The target is an HU domain-containing protein from Bacteroidales, and the sequence used here may be just one domain of it.

Target sequence: MGGLSMNKKKKAASSTANLPNDYDKSSNSSRVIQQVRSIFLSGRKVTAKEINSETNSNDARRVISTLRNVEGWNIVDCRLPDNRKLYWLAK

The binder is a nanobody of 119 residues, with this starting sequence: QVQLQESGGGLVQAGGSLRLSCAASGYTSSIVANAWYRQAPGKEREFVAAIIIDGDTIYADSVKGRFTISRDNAKNTVYLQMNSLKPEDTAVYYCAVVYIRGGRPRSYWGQGTQVTVSS

Residues are numbered sequentially along each chain. The target's site combines strand residues, including Val76 through Leu80, Leu86 and Trp88, with the loop residues Lys45, Pro81 and Asp82. At the start, binder Ala35, Tyr37, Ala96, Val98, Ser107 and Trp109 gather around target Pro81, while the binder's CDR2 loop meets target Lys45, Leu86 and Trp88. All structures here are computer models, and every effect on binding is predicted from them, not measured.

## Trial 1: Positions 32 and 53

Val32→Asn in CDR1 and Ile53→Trp in CDR2 together give a predicted gain over the starting design. Binder Val32 rests against target Cys78, whereas asparagine only grazes Cys78 and Arg79. Binder Ile53 has no steady partner, but the larger tryptophan reaches target Trp88. Elsewhere, binder Ser107 loses its hydrogen bond to the backbone of target Pro81. The new aromatic contact is a plausible source of the gain, although neither mutation is tested alone. Both are carried forward in what is now the current lead.

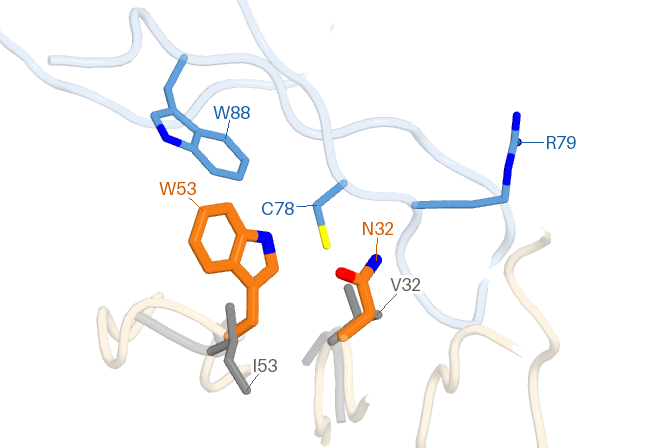
Val32→Asn and Ile53→Trp near target Cys78, Arg79 and Trp88, with old side chains in gray, new ones in orange and target residues in blue. Dashes in these pictures mark polar contacts in a single prediction; the text counts only contacts that most of the models share.

## Trial 2: Position 54

Asp54→Leu in CDR2 is predicted to destabilize the complex greatly. In the current lead, the aspartate forms a salt bridge with target Lys45; with leucine, the binder cannot be placed reliably. Leucine has a similar branched shape but no charge, so the missing ion pair is a likely cause. The lead is unchanged.

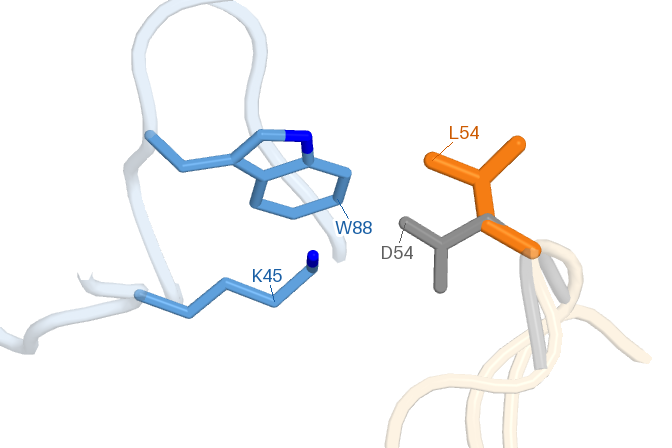
Asp54→Leu, overlaid on the current lead's pose, with target Lys45 and Trp88.

## Trial 3: Position 98

Val98→Ile in CDR3 brings a large predicted loss and is dropped. The valine lies against target Leu80 and Pro81, and the variant has no dependable binding position. Isoleucine is also hydrophobic and only one carbon larger, which suggests that there is very little spare room here.

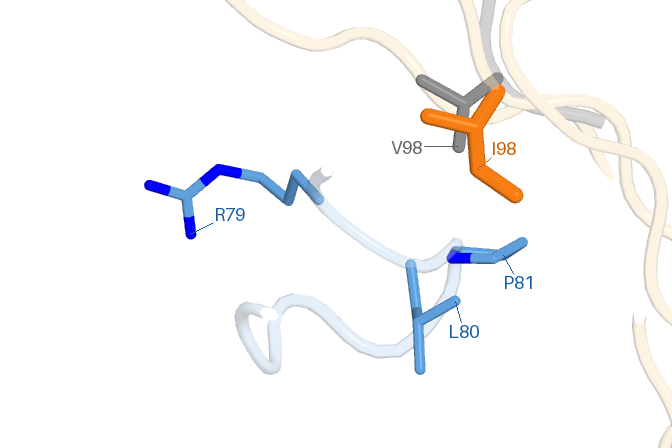
Val98→Ile, overlaid on the current lead's pose, with target Arg79, Leu80 and Pro81.

## Trial 4: Positions 53 and 100

Pairing Trp53→Arg in CDR2 with Ile100→Gly in CDR3 is predicted to be damaging. The tryptophan's contact with target Trp88 disappears, and the flexible, charged arginine finds no lasting substitute. Binder position 100 has no steady target contact before or after. Lost aromatic packing may explain the result, though glycine could also loosen CDR3. Neither mutation is kept.

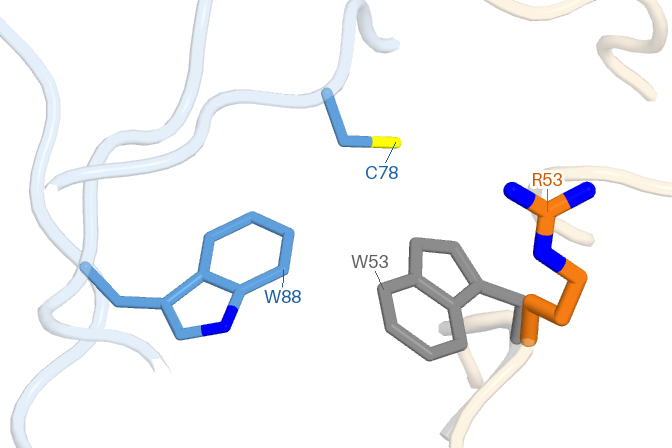
Trp53→Arg beside target Cys78 and Trp88.

## Trial 5: Positions 52 and 105

With Ile52→Arg in CDR2 and Pro105→Met in CDR3, the predicted loss is large. In the current lead, binder Ile52 touches target Lys45, Cys78 and Leu86, and binder Pro105 leans on target Arg79. The variant's placement is uncertain. Arginine would bring positive charge near the target's lysine, and methionine would remove proline's restraint on the loop, so either could be responsible. The lead stands.

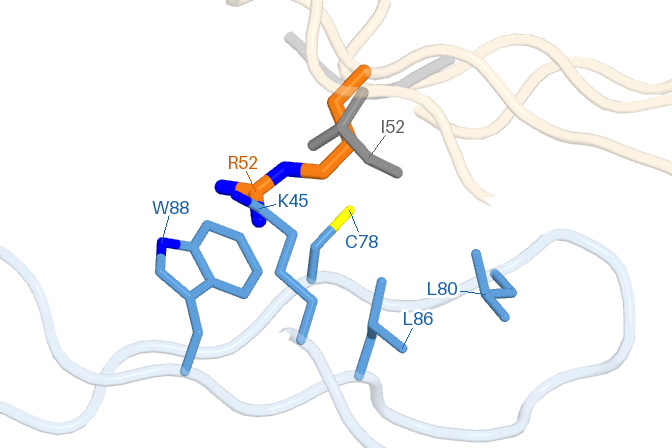
Ile52→Arg, overlaid on the current lead's pose, with target Lys45, Cys78, Leu80, Leu86 and Trp88.

## Trial 6: Position 96

Ala96→Tyr in CDR3 is predicted to be severely damaging and is set aside. Alanine's methyl group sits against target Pro81, and no convincing arrangement emerges with tyrosine. Its ring probably takes up space that the target's loop needs.

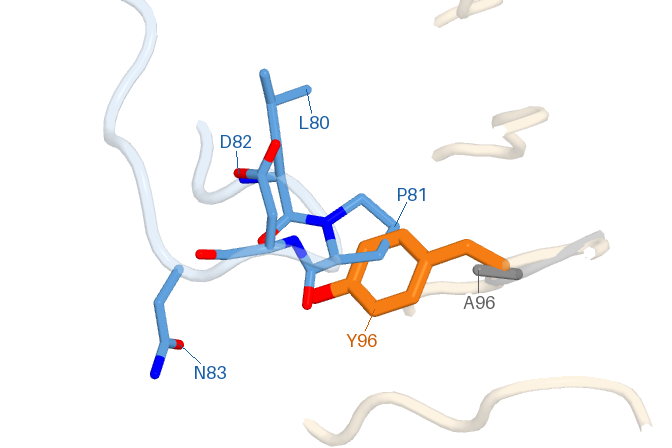
Ala96→Tyr, overlaid on the current lead's pose, with target Leu80, Pro81, Asp82 and Asn83.

## Trial 7: Positions 58 and 98

Ile58→Val in CDR2, combined with Val98→Ile in CDR3, is predicted to destabilize the complex sharply. In the current lead, binder Ile58 contacts target Lys45 and Leu86, and binder Val98 contacts target Leu80 and Pro81. The variant cannot be positioned with confidence and is discarded. Val98→Ile alone has a similar effect in trial 3, so this says little about valine at position 58.

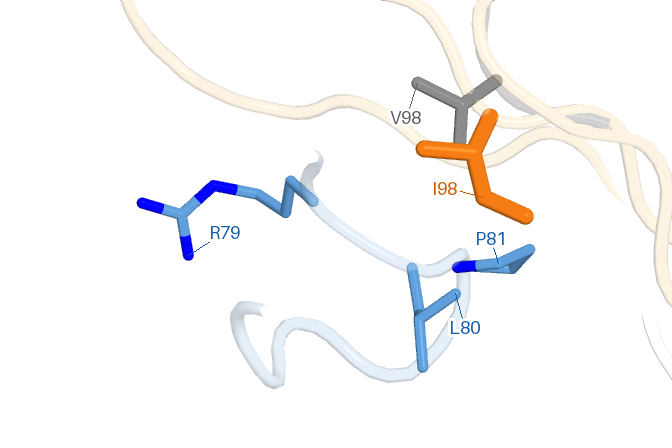
Val98→Ile from the double mutant, overlaid on the current lead's pose, with target Arg79, Leu80 and Pro81.

## Trial 8: Positions 52 and 53

The neighboring CDR2 mutations Ile52→Ala and Trp53→Val produce a large predicted loss. Alanine touches target Cys78 and Trp88 but gives up isoleucine's contacts with Lys45 and Leu86, while valine makes no steady contact. Binder Asp54 also loses its salt bridge to target Lys45.

New contacts do appear: binder Asn32 hydrogen-bonds to the backbone of target Arg79, binder Phe47 meets target Leu80, and binder Asp56 hydrogen-bonds to target Trp88. These apparently cannot make up for shrinking two hydrophobic side chains, and the current lead stays.

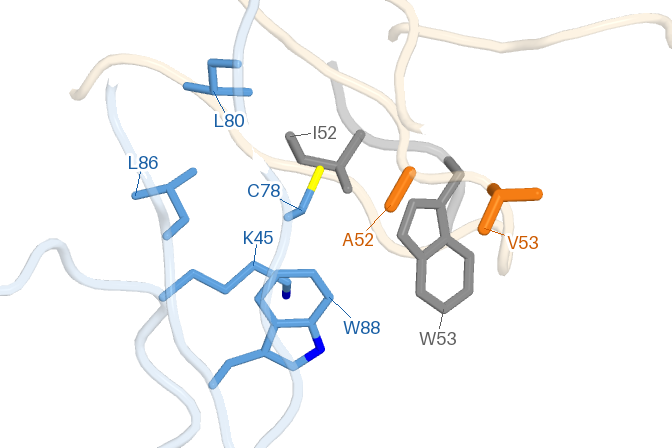
Ile52→Ala and Trp53→Val with target Lys45, Cys78, Leu80, Leu86 and Trp88.

## Trial 9: Position 56

Asp56→Thr in CDR2 gives a predicted loss and is not retained. Both side chains lie against target Lys45, but aspartate's salt bridge becomes a hydrogen bond from neutral threonine. Since the contact itself survives, the negative charge seems to be what matters.

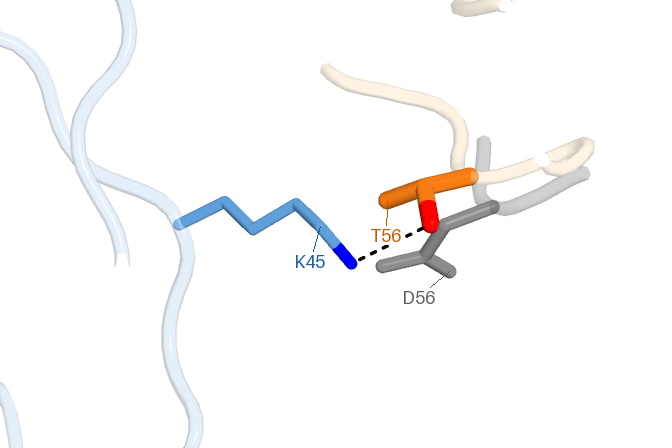
Asp56→Thr beside target Lys45.

## Trial 10: Positions 35 and 96

Ala35→Ile in CDR1 and Ala96→Leu in CDR3 are jointly predicted to be very damaging. Both alanines touch target Pro81 in the current lead, and the variant yields no trustworthy model of the complex. As in trial 6, added bulk probably crowds the proline, although the two effects cannot be separated. Both alanines stay.

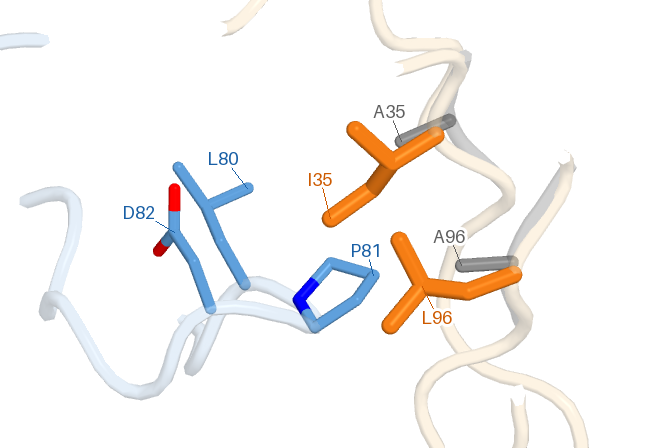
Ala35→Ile and Ala96→Leu, overlaid on the current lead's pose, with target Leu80, Pro81 and Asp82.

## Trial 11: Position 32

For Asn32→Tyr in CDR1, the prediction is a large loss. Asparagine only brushes target Cys78 and Arg79, whereas tyrosine settles against Cys78. Binder Ile52 loses its own contact with that cysteine, and binder Ser107 gains one with target Pro81. The ring may displace a useful neighbor, but these changes do not clearly explain so large an effect. Asparagine is retained.

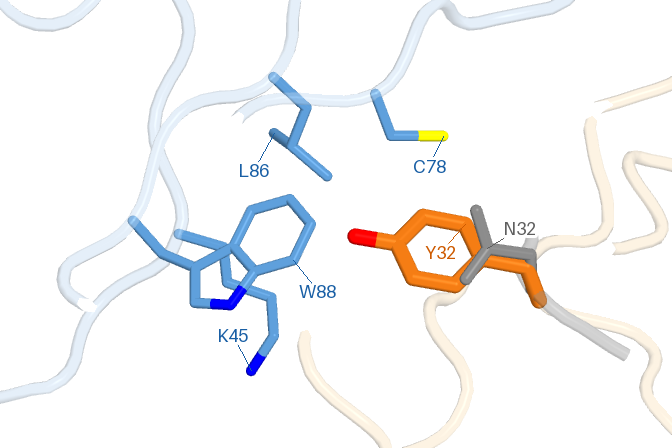
Asn32→Tyr, with the current lead overlaid on the variant's pose, near target Lys45, Cys78, Leu86 and Trp88.

## Trial 12: Position 34

Asn34→Pro in CDR1 is predicted to stabilize the complex. Neither residue makes steady contact with the target. However, binder Trp53 now also lies against target Val76 and Cys78 and hydrogen-bonds to the backbone of target Asp77. Proline restricts backbone geometry, so it may act indirectly by helping to seat the neighboring CDR2. This variant becomes the current lead.

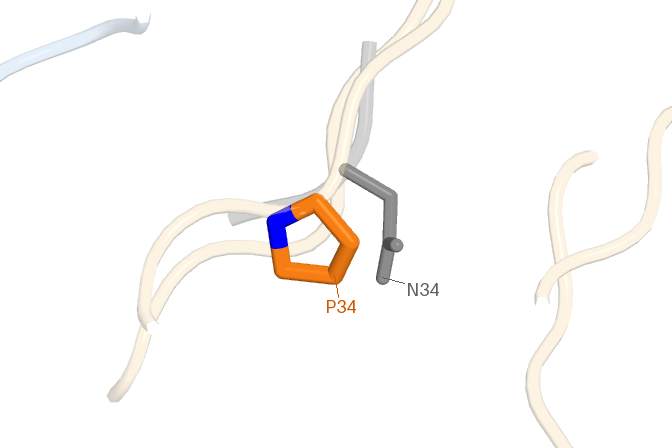
Asn34→Pro, with no target residue near enough to be drawn.

## Trial 13: Position 107

Ser107→Arg in CDR3 leads to a large predicted loss and is rejected. In the current lead, the serine touches target Pro81 and hydrogen-bonds to its backbone. With arginine, the binder's position is unresolved. A long, charged side chain is unlikely to reproduce the close fit of a small hydroxyl group.

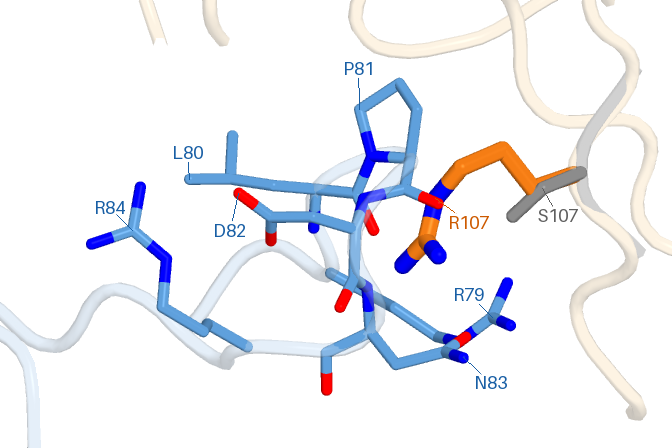
Ser107→Arg, overlaid on the current lead's pose, with target Arg79 through Arg84.

## Trial 14: Positions 52 and 56

Together, Ile52→Tyr and Asp56→Gly in CDR2 are predicted to destabilize the complex severely. In the current lead, binder Ile52 nestles among target Cys78, Leu86 and Trp88, and binder Asp56 pairs with target Lys45. No reliable placement is found for the variant. Tyrosine may be too bulky and glycine cannot form the salt bridge, but their shares are unknown. Neither is carried forward.

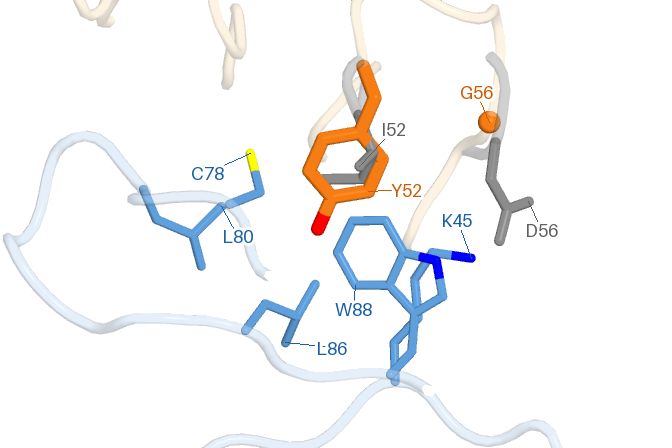
Ile52→Tyr and Asp56→Gly, overlaid on the current lead's pose, with target Lys45, Cys78, Leu80, Leu86 and Trp88.

## Trial 15: Position 98

Val98→His in CDR3 is predicted to be highly damaging. The modelled binder adopts a different pose: in place of valine's contacts with target Leu80 and Pro81, histidine touches target Arg37, Ser38 and Leu41 and hydrogen-bonds to Ser38. Like isoleucine, this larger residue probably fits poorly in the original interface. The current lead keeps valine.

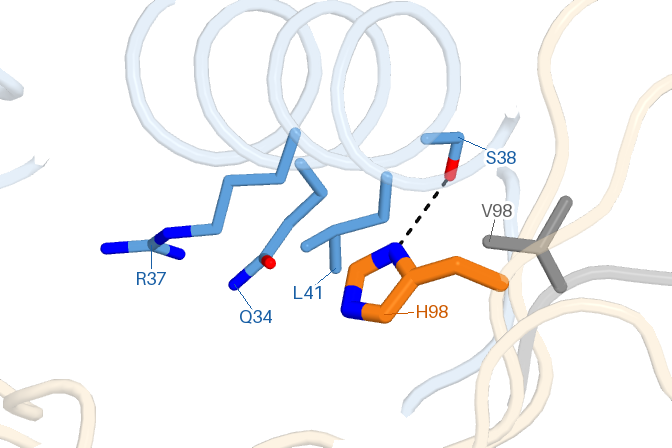
Val98→His, with the current lead overlaid on the variant's pose, near target Gln34, Arg37, Ser38 and Leu41.

## Trial 16: Positions 54 and 105

Asp54→Gln in CDR2 plus Pro105→Glu in CDR3 amounts to a predicted loss. Glutamate keeps proline's contact with target Arg79 and adds a salt bridge and a backbone hydrogen bond. Glutamine, however, loses aspartate's salt bridge with target Lys45 and its contact with Trp88, and binder Trp53 no longer hydrogen-bonds to target Asp77. The cost in CDR2 seems to outweigh the new bonds, so the lead is unchanged.

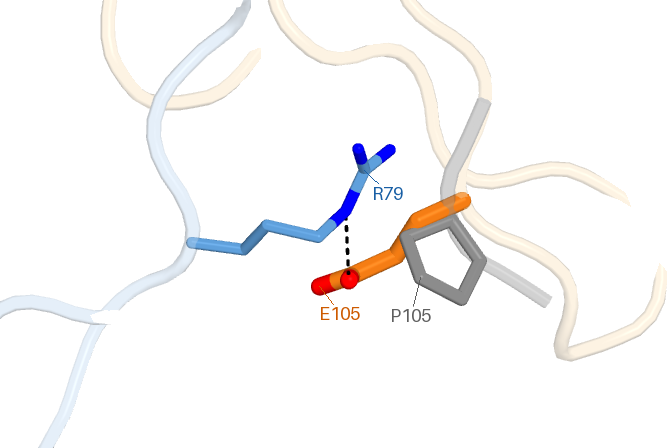
Pro105→Glu beside target Arg79.

## Trial 17: Positions 52 and 58

Ile52→Val and Ile58→Gln, both in CDR2, are predicted to be tolerated, with essentially no change. Valine keeps the contacts with target Cys78 and Trp88 and trades Leu86 for Lys45. Glutamine maintains position 58's contact with target Leu86 and adds Lys45. The pair covers much the same surface as before, which may explain the even result. The current lead is kept.

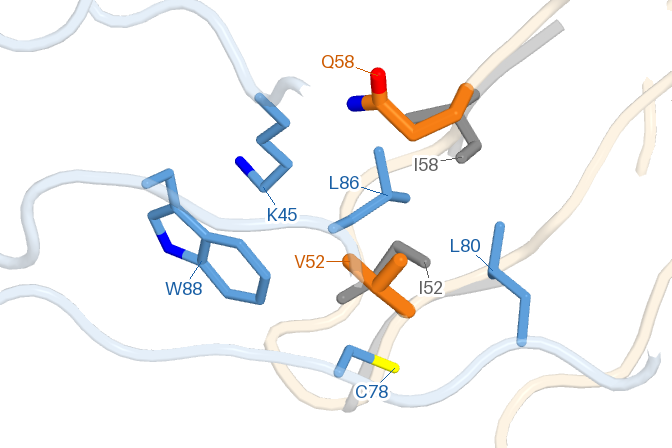
Ile52→Val and Ile58→Gln with target Lys45, Cys78, Leu80, Leu86 and Trp88.

## The final design and what the predictions favor

The best design overall comes from trial 12 and carries Val32→Asn, Asn34→Pro and Ile53→Trp. It shows a large predicted gain over the start, and its interface is modelled with moderate confidence.

Final sequence: QVQLQESGGGLVQAGGSLRLSCAASGYTSSINAPAWYRQAPGKEREFVAAIIWDGDTIYADSVKGRFTISRDNAKNTVYLQMNSLKPEDTAVYYCAVVYIRGGRPRSYWGQGTQVTVSS

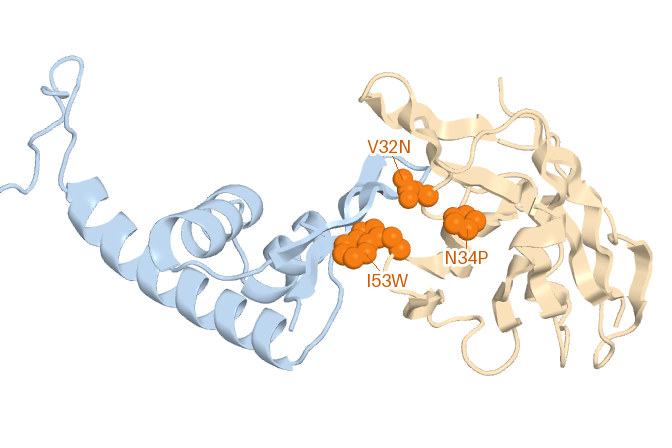
The whole final complex, with the target in pale blue, the binder in pale orange and side chains that differ from the start as orange spheres.

The predictions favor a snug pocket around target Pro81. Binder Ala35, Ala96, Val98 and Ser107 line it with small side chains, alongside the framework aromatics Tyr37 and Trp109. Those two are never varied, and Tyr37 also hydrogen-bonds to target Asp82. Nearby, binder Pro105 rests on target Arg79.

Against the target's strands, the favored binder offers a medium-sized aliphatic residue at position 52 and tryptophan at 53, apparently helped from outside the interface by proline at 34. Aspartates at binder positions 54 and 56 complement target Lys45. Binder position 58 looks more permissive, accepting glutamine at least when position 52 is valine.

The predictions argue against enlarging the residues around target Pro81, removing either negative charge beside target Lys45, shrinking binder positions 52 and 53 together, or placing tyrosine at binder position 32.